# Reading an antibody interface with YdgT, change by change

Our target was YdgT, a transcription modulator from Pantoea, and the sequence we used may represent just one domain.

Target sequence: MTALDYLMKFRKVNNPESLEKLYDHLHYSLDDNKELINMYRAADHRRAELASGGKLYDLGRVPKTVWHYVL

The site combined helical surfaces with neighboring loops, mixing hydrophobic side chains with charged ones. Facing it was an antibody Fv of 234 residues.

Starting design: VH: EVQLVESGGGLVRPGRSLRLSCTVSGFTFSRSYMSWVRQAPGKGLEWISFIMNKSYGDTKEYAASVKGRFTISRDDSKNIAYLQMNSLKTEDTAVYYCTRDKPTDSDFTFANPLGVWGQGTTVTVSS VL: DIQMTQSPSSLSASVGDRVTITCRTSQDIIYLLAWYQQKPGKAPKLLIFDADDLYTGVPSRFSGSGSGTVFTLTISSLQPEDFAAYYCQQSFNFPITFGQGTRLEIK

Backbone model:
């Protein structure tokens, strides 16, 4: 699956608690490094969206100021 | 004052090993992801290895051309990334660059390009 | 993996010319494409990211456009320092991949 595919899975949940449960499930379930990397990048993107009140950002368009709340 | 400095290149015979170092300064290395990119003489750029940070278990990936022979690693206490190159082949002859994305300390953007490059270290593998 | 094909592989042009370099991708990468310049014996330098965003410090004669599977780098009026190799790179999906490069030479 691509990182976009994982982002679309994460967008099915709309709060940080549900996001981290889905992340933990995928983190435990996946053992292919390419899949894990794609999933991790999508999770960070979705964390940034939820930190911005649920605003959706296109891939690669998350403002730098928003990333401070995720990192 | 962001800097990446590669070292450890040299001339080596096929089948031998070499370890490259990338010394980092001017940004928070421990939160950063790092890549190695190589360029054979007269050829284009080839990404060869990637390492995430400790929050993601230092997850690593490799290009098919080096998988099983090269190992990327990092030492956050020393601000150094490493590339261990085993079973070297003549086709591994290249300039090796370590790289990071263009941004500052916010380096988890999904589509970060490779904004920071070292000057490279040359590896020559020949009989 | 996402394959990146640049055209032309090389071109000759004169100072003051307008040139266009094309990058085609094997998959839709939306706009997650970067352009690099590399001079002989030097590390690559980032010019353009996200297809059309100019990196800080890069002269405004450089521009990028495109989306999906076709992207262009344009230099509106070539300067002597612009004769170099140019590479596209996608960051849509891991692993990272580069185009094969375009060599821009003085006519």
């Amino acid at each position: 699956m691509t990182a976009l595919d994982y982002l679309m899975k994460f967008r099915k949940v709309n709060n940080p608690e549900s996001l981290e449960k889905l992340y933990d499930h995928l983190h435990y379930s996946l053992d292919d490094n390419k899949e894990l990397i794609n999933m991790y990048r999508a999770a960070d993107h979705r964390r940034a969206e939820l930190a911005s009140g649920g605003k959706l950002y296109d891939l690669g368009r998350v403002p730098k100021t928003v990333w401070h709340y995720v990192l | 004052e962001v800097q990446l400095v590669e070292s450890g290149g040299g001339l080596v015979r096929p089948g031998r090993s070499l370890r490259l170092s990338c010394t980092v300064s001017g940004f928070t290395f421990s939160r950063s992801y790092m890549s190695w990119v190589r360029q054979a003489p007269g050829k284009g750029l080839e990404w060869i290895s990637f390492i995430m940070n400790k929050s993601y278990g230092d997850t690593k990936e490799y290009a098919a051309s080096v998988k099983g022979r090269f190992t990327i690693s990092r030492d956050d206490s020393k601000n150094i990334a490493y590339l261990q190159m085993n079973s070297l082949k003549t086709e591994d002859t290249a300039v090796y660059y370590c790289t990071r994305d263009k941004p500052t300390d916010s380096d988890f953007t999904f589509a970060n390009p490779l904004g920071v490059w070292g000057q490279g270290t040359t590896v020559t593998v020949s009989s | 993996d996402i394959q990146m094909t640049q055209s032309p592989s090389s071109l000759s042009a004169s100072v003051g010319d307008r040139v266009t370099i094309t990058c085609r991708t094997s998959q839709d990468i939306i706009y997650l494409l970067a352009w690099y310049q590399q001079k002989p014996g030097k590390a690559p330098k980032l010019l353009i990211f996200d297809a059309d965003d100019l990196y800080t410090g890069v002269p405004s004669r450089f521009s990028g456009s495109g989306s999906g599977t076709v992207f262009t780098l344009t230099i509106s009026s070539l300067q002597p320092e612009d004769f170099a190799a140019y590479y596209c790179q996608q960051s849509f999906n891991f692993p990272i991949t580069f185009g094969q490069g375009t060599r821009l030479e003085i006519k």

Binder residues are labeled VH or VL and numbered sequentially along each chain, while unlabeled residues belong to the target. Every structure and every shift in binding came from computation, and none was checked by experiment. Each mutant was built on, and compared with, the best design so far, which we will call the working design.

## 1. CDR-H2 and CDR-L3

We began with VH Met52Leu + VH Tyr56Arg + VL Asn93Ser, which gave a predicted loss. Originally, VH Met52 lay against Ile37 and Tyr40, and VL Asn93 hydrogen-bonded to Asn38. VH Tyr56 did two jobs, packing on Tyr23, Tyr40 and Asp44 while hydrogen-bonding to Asp44 and Arg47. Arginine might suit Asp44 but repel Arg47. The mutant could not be placed reliably, however, so its contacts were unknown.

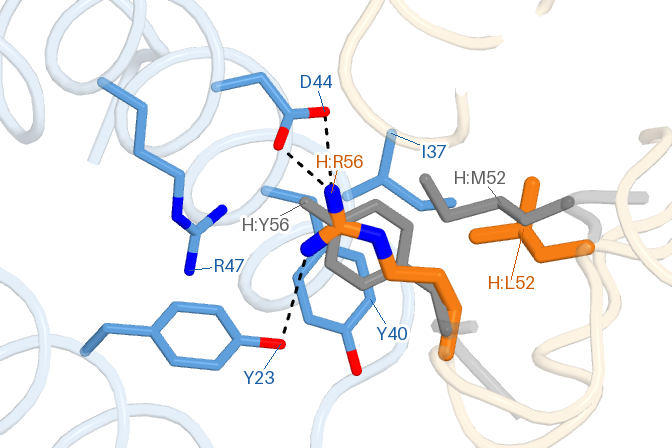
VH Tyr56Arg and VH Met52Leu near Tyr23, Ile37, Tyr40, Asp44 and Arg47, with old side chains gray, new ones orange and target residues blue. These views use one predicted model apiece and draw its polar contacts as dashes; some don't hold up in repeat predictions, and the text doesn't count them.

## 2. CDR-H2 and CDR-L2

VH Tyr56Leu + VL Asp53Leu was disfavored by the calculation. Think about what leucine lacks: it can neither make the hydrogen bonds of VH Tyr56 nor replace the salt bridge from VL Asp53 to Arg61. No dependable structure emerged, and either omission could have mattered.

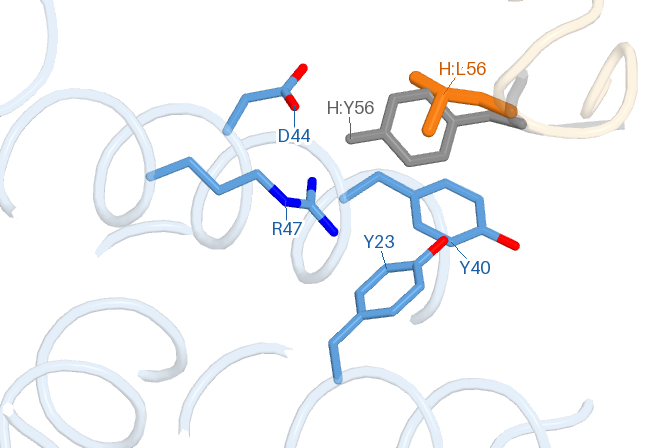
VH Tyr56Leu beside Tyr23, Tyr40, Asp44 and Arg47.

## 3. CDR-H1, CDR-H2 and CDR-L3

The mutant VH Tyr33Val + VH Tyr56Met + VL Phe92His was inferior by the score. VH Tyr33 had only grazed Asp44, and VL Phe92 had brushed Leu4 and Leu59. That made VH Tyr56 the natural suspect, since methionine has neither its ring nor its hydroxyl. With three changes and an uncertain binding mode, this remained a suspicion.

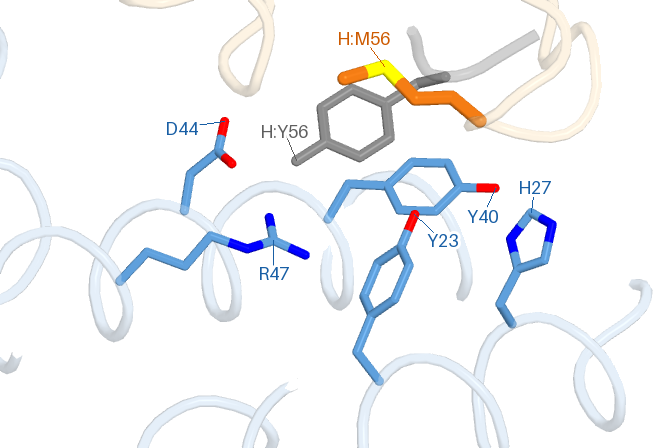
VH Tyr56Met among Tyr23, His27, Tyr40, Asp44 and Arg47.

## 4. CDR-H3 and CDR-L1

VH Phe108Tyr + VL Leu32Phe gave a predicted gain and became the working design. VH Phe108 had rested on Trp67 and Leu71, whereas the tyrosine only skimmed Val62. VL Phe32 kept the leucine's contact with Leu59, and VH Asp101 gained a salt bridge to Arg41. The new charge pair, or a broader hydrophobic face against Leu59, may have outweighed the lost packing, but neither change was tested alone.

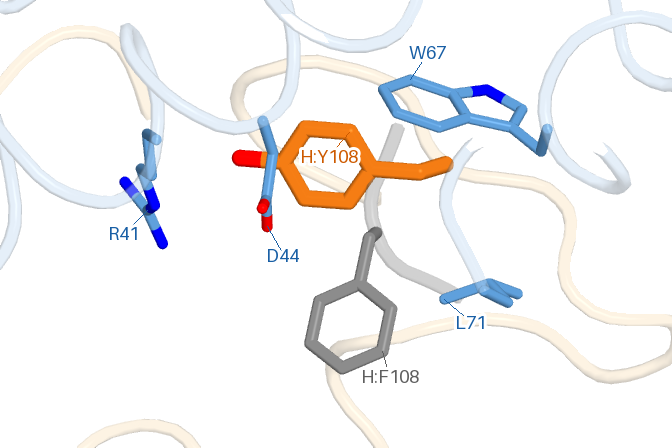
VH Phe108Tyr with Arg41, Asp44, Trp67 and Leu71.

## 5. CDR-H2 and CDR-H3

VH Met52Ile + VH Asp107Glu was expected to hurt. Both changes look conservative on paper. But isoleucine branches near the backbone and may not fit where the flexible VH Met52 met Ile37 and Tyr40. Glutamate keeps the charge of VH Asp107, which lay against Lys64, while moving it farther out. The modelled complex was too uncertain to separate these ideas.

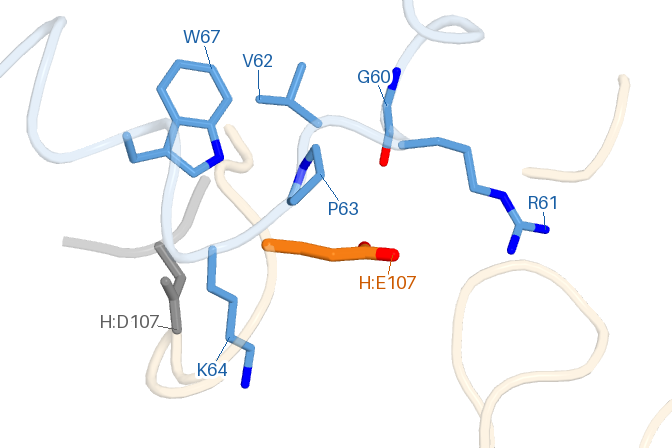
VH Asp107Glu, overlaid on the earlier design's pose, near Arg61, Val62, Pro63, Lys64 and Trp67.

## 6. The three VH loops

A large predicted loss followed VH Arg31Ile + VH Thr59Asp + VH Phe110Leu. VH Arg31 had been only marginally in touch with Leu71, but VH Thr59 packed on Asn33 and Ile37, and VH Phe110 sat among Ala3, Arg41, Leu59 and Gly60. A charge beside Ile37 and a smaller side chain in that pocket were both plausible costs, though no trustworthy pose showed either.

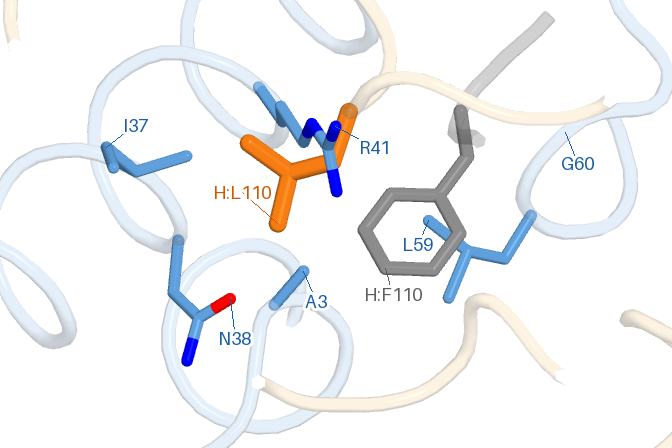
VH Phe110Leu, overlaid on the earlier design's pose, among Ala3, Ile37, Asn38, Arg41, Leu59 and Gly60.

## 7. CDR-H2 and CDR-H3

The calculation disfavored VH Phe50Glu + VH Asp107Glu and could not settle on a binding mode. VH Phe50 had covered Ile37, and a carboxylate is a poor partner for a hydrocarbon side chain because burying it strips away water. The lengthened acid at VH 107, previously against Lys64, may also have contributed.

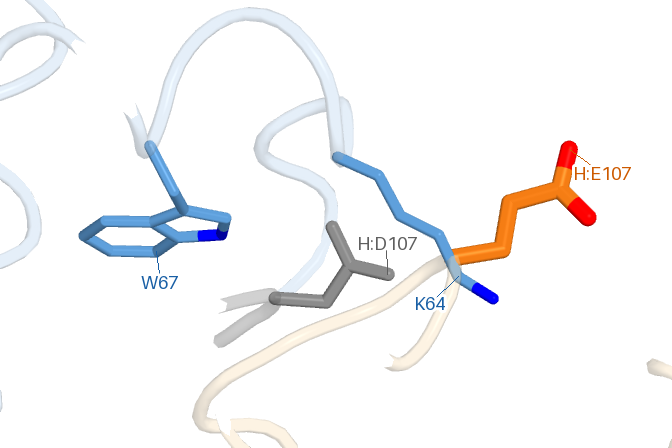
VH Asp107Glu, overlaid on the earlier design's pose, beside Lys64 and Trp67.

## 8. CDR-H2 and CDR-H3

VH Tyr56His + VH Thr59Ser + VH Tyr108Leu was far inferior by the score. Histidine has less reach than tyrosine toward Asp44 and Arg47, serine lacks the methyl group that threonine could offer Asn33 and Ile37, and leucine removed a ring lying lightly against Val62. These reductions may have added up, but the mutant's position on the target was unresolved.

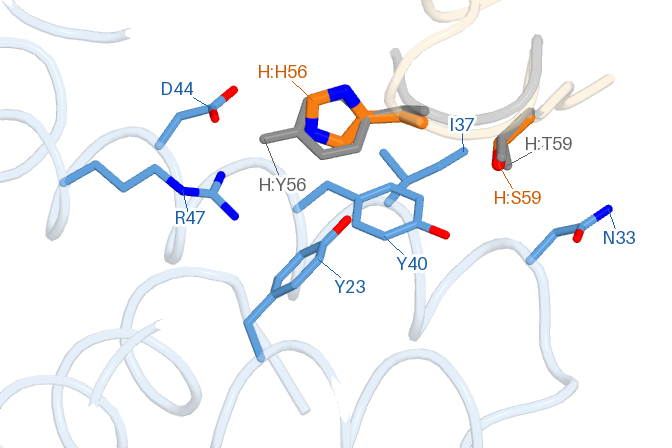
VH Tyr56His and VH Thr59Ser with Tyr23, Asn33, Ile37, Tyr40, Asp44 and Arg47.

## 9. Neighbors in CDR-H3

VH Asp107Glu + VH Tyr108Arg produced a predicted loss. Here we had a structure to read. VH Glu107 only brushed Lys64 and Trp67, where the aspartate had packed on Lys64. VH Arg108 traded a light touch on Val62 for a position near the like charge of Arg61, and VL Phe94 lost its packing on Lys34. Repulsion and looser packing were both reasonable explanations.

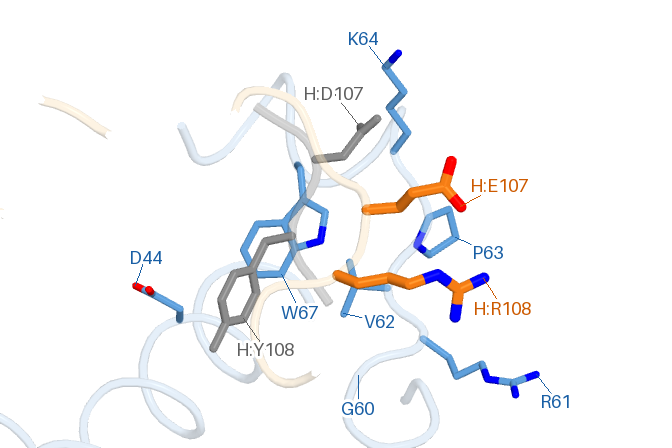
VH Asp107Glu and VH Tyr108Arg near Asp44, Arg61, Val62, Lys64 and Trp67.

## 10. CDR-H1 and CDR-H3

VH Tyr33Met + VH Asp107Val + VH Thr109Glu was expected to hurt badly. Of the original residues, only VH Asp107 had a firm contact, with Lys64. VH Tyr33 just reached Asp44, and VH Thr109 skimmed Gly60 and Trp67. Such modest contacts did not explain so large a drop, and the mutant had no reliable pose. Perhaps the shape of CDR-H3 was disturbed.

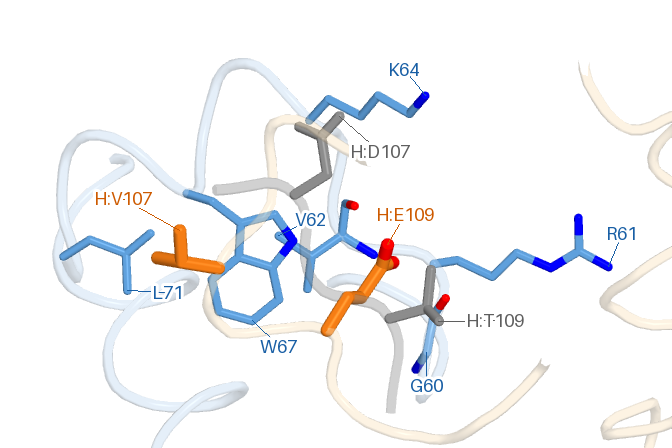
VH Asp107Val and VH Thr109Glu, overlaid on the earlier design's pose, near Gly60, Arg61, Val62, Lys64, Trp67 and Leu71.

## 11. CDR-H3 and CDR-L3

VH Tyr108Val + VL Phe94Ile was inferior by the score, and its placement was uncertain. VH Tyr108 had made slight contact with Val62, while VL Phe94 lay across Lys34 and Ile37. Both replacements stayed hydrophobic, but a compact, branched side chain may not cover the same surface as a flat ring.

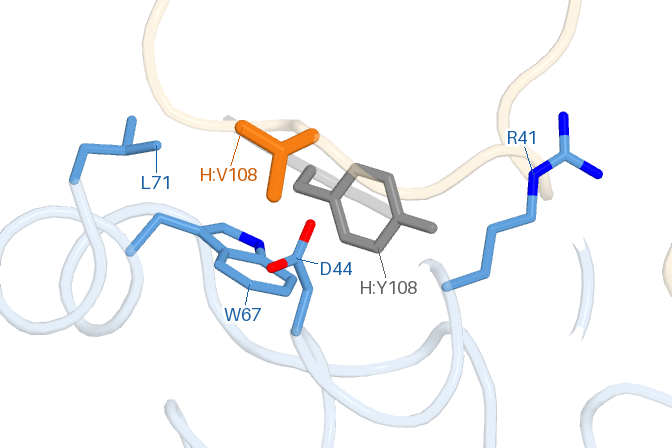
VH Tyr108Val, overlaid on the earlier design's pose, with Arg41, Asp44, Trp67 and Leu71.

## 12. CDR-H3 and CDR-L3

The calculation favored VH Asp105Glu + VH Asp107Tyr + VL Ser91Gly, and we carried all three forward. Neither VH Asp105 nor VL Ser91 had held a steady target contact. Now VH Glu105 grazed Lys64, and the backbone of VL Gly91 hydrogen-bonded to Arg41. VH Tyr107 packed on Pro63, whereas the aspartate had met Lys64.

Notice what the neighbors did. VH Ser106 and VH Tyr108 formed backbone-to-backbone hydrogen bonds with Lys64 and Val62, respectively, although the salt bridge from VH Asp101 to Arg41 disappeared. This pairing of two loops may explain the gain, which could not be assigned to any single change.

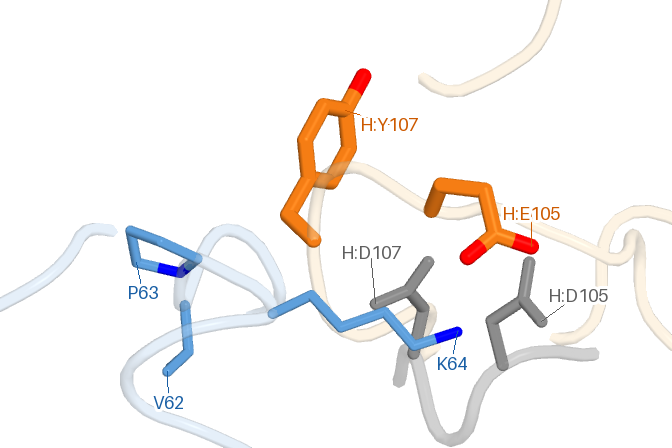
VH Asp107Tyr and VH Asp105Glu beside Val62, Pro63 and Lys64, with the old binder overlaid on the new pose.

## 13. CDR-L1

VL Ile30Leu was expected to help, and it joined the working design. Both isomers made only glancing contact with Leu4 and Leu59. Meanwhile, Arg61 lost a hydrogen bond from the backbone of VL Asp50 and a salt bridge with VL Asp52. We could credit the gain to this one change, yet the contacts did not explain it.

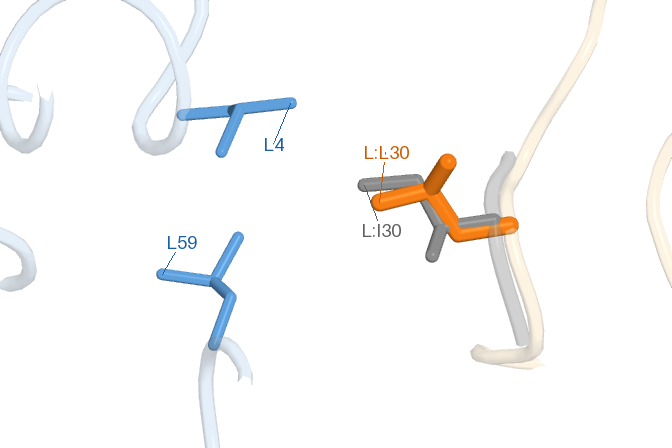
VL Ile30Leu next to Leu4 and Leu59.

## 14. Two positions in CDR-H3

VH Ser106Glu + VH Asn112Leu was strongly disfavored by the calculation. Glutamate near a lysine sounds attractive, but VH Glu106 scarcely reached Lys64, and the serine's backbone pairing was gone. VH Leu112 packed on Arg41 without the asparagine's hydrogen bond. The backbone bond from VH Thr104 to Lys64 also vanished, as did the packing of framework residue VH Glu61 on Asn33 and Ile37. The loop's hydrogen-bond network seemed hard to replace.

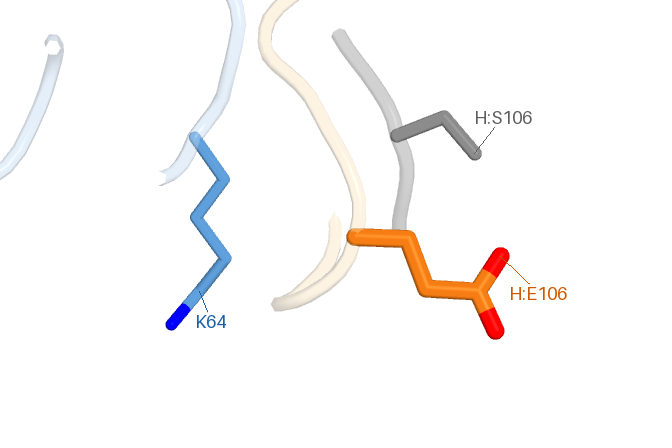
VH Ser106Glu beside Lys64.

## 15. CDR-H2

On its own, VH Met52Leu brought a large predicted loss. Leucine still packed on Ile37 and Tyr40, as methionine had. However, VH Glu61 lost its packing on Asn33 and Ile37 and its hydrogen bond to the backbone of Lys34. The branched side chain may have shifted how the binder sat on this helix, a reading also consistent with the earlier leucine and isoleucine mutants.

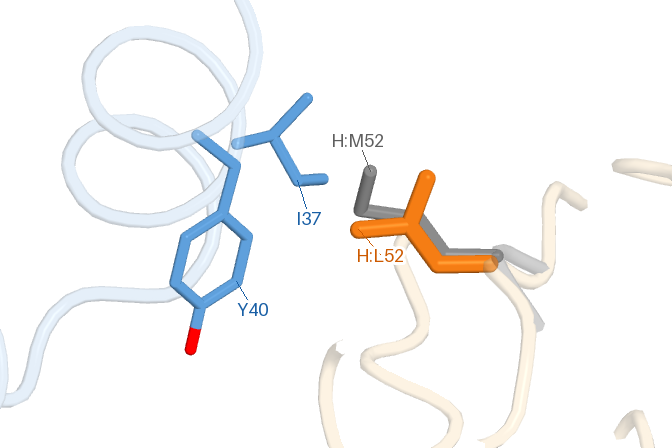
VH Met52Leu against Ile37 and Tyr40.

## 16. CDR-H2 and CDR-H3

By the score, VH Tyr56Arg + VH Tyr108Ser was far inferior. VH Tyr56 still had its packing around Tyr23 and Tyr40 and its bonds to Asp44 and Arg47. VH Tyr108 by now packed on Trp67 and paired with the backbone of Val62. Serine could in principle keep that backbone bond, but would offer Trp67 little surface. Losing both rings was a plausible cause, though the complex could not be modelled with confidence.

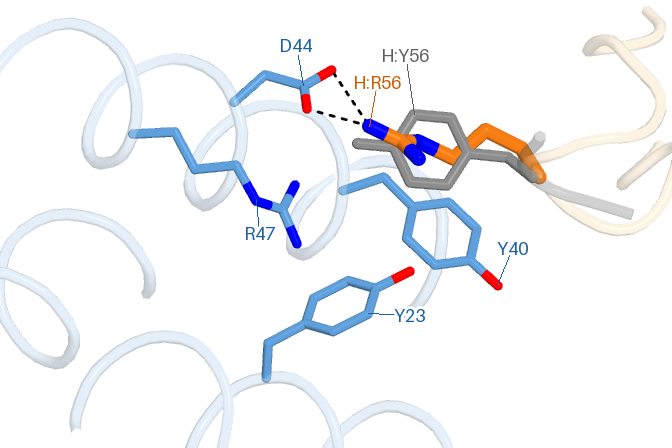
VH Tyr56Arg with Tyr23, Tyr40, Asp44 and Arg47.

## 17. CDR-H3

The single change VH Phe110Trp was expected to hurt substantially. Tryptophan met the same partners, Ala3, Arg41, Leu59 and Gly60, but the phenylalanine's backbone hydrogen bond to Arg41 was missing. VH Thr104 also lost its bond to Lys64, and VH Glu61 its packing on Asn33. The larger ring probably displaced the loop. Together with the earlier leucine mutant, this suggested a pocket shaped for phenylalanine.

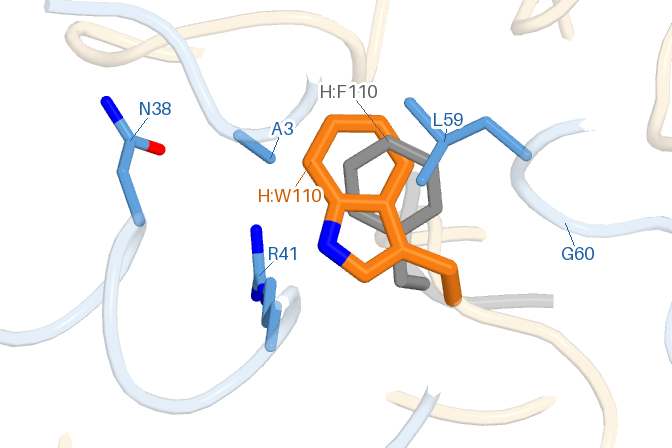
VH Phe110Trp among Ala3, Asn38, Arg41, Leu59 and Gly60.

## 18. CDR-H3

VH Ala111Thr gave a predicted loss. The alanine had lightly touched Arg41, whereas threonine made no consistent target contact, and VH Glu61 again came away from Asn33 and Ile37. This position lies between two residues that held Arg41, so extra bulk may have nudged the loop and the binder with it.

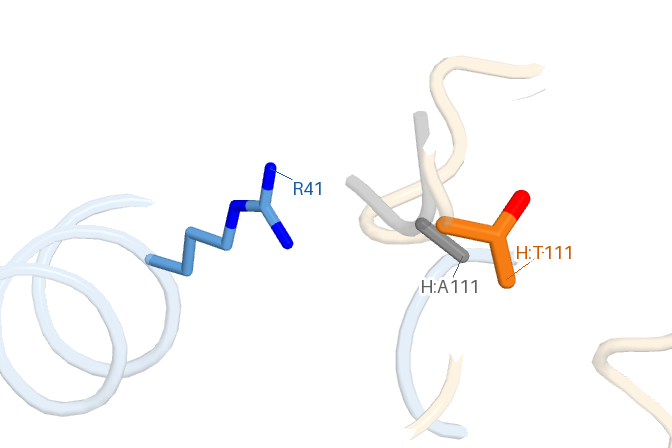
VH Ala111Thr beside Arg41.

## What this target wants from a binder

The best design was mutant 13, carrying VH Asp105Glu + VH Asp107Tyr + VH Phe108Tyr + VL Ile30Leu + VL Leu32Phe + VL Ser91Gly. It was far superior to the start by the score, and its predicted interface was moderately confident.

Final design: VH: EVQLVESGGGLVRPGRSLRLSCTVSGFTFSRSYMSWVRQAPGKGLEWISFIMNKSYGDTKEYAASVKGRFTISRDDSKNIAYLQMNSLKTEDTAVYYCTRDKPTESYYTFANPLGVWGQGTTVTVSS VL: DIQMTQSPSSLSASVGDRVTITCRTSQDILYFLAWYQQKPGKAPKLLIFDADDLYTGVPSRFSGSGSGTVFTLTISSLQPEDFAAYYCQQGFNFPITFGQGTRLEIK

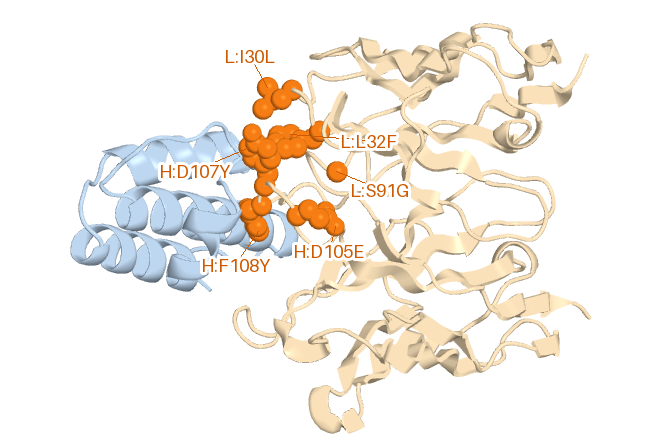
The whole final complex, with the target pale blue, the binder pale orange and side chains that differ from the start as orange spheres.

On the helical side, the predictions favored hydrophobic cover for Ile37 from VH Phe50, VH Met52, VH Thr59 and VL Phe94, with unbranched methionine preferred at VH 52. They also favored tyrosine at VH 56, offering a ring to Tyr23 and Tyr40 and hydrogen bonds to Asp44 and Arg47, although its replacements always came with other changes.

Around Arg41, the calculations preferred phenylalanine at VH 110, a small alanine at VH 111 and a hydrogen-bonding asparagine at VH 112. Along the stretch from Leu59 to Trp67, the favored design used backbone bonds from VH Thr104, VH Ser106 and VH Tyr108, supported by rings: VH Tyr107 and VL Tyr31 on Arg61, VH Tyr108 on Trp67, and VL Phe32 on Leu59 and Gly60. Leucine was preferred to isoleucine at VL 30, for reasons that stayed unclear.

The predictions argued against branching at VH 52 and added bulk at VH 110 or VH 111. Less directly, they discouraged acids against Ile37, positive charge near Arg61 and changes that disturbed the backbone pairing of CDR-H3.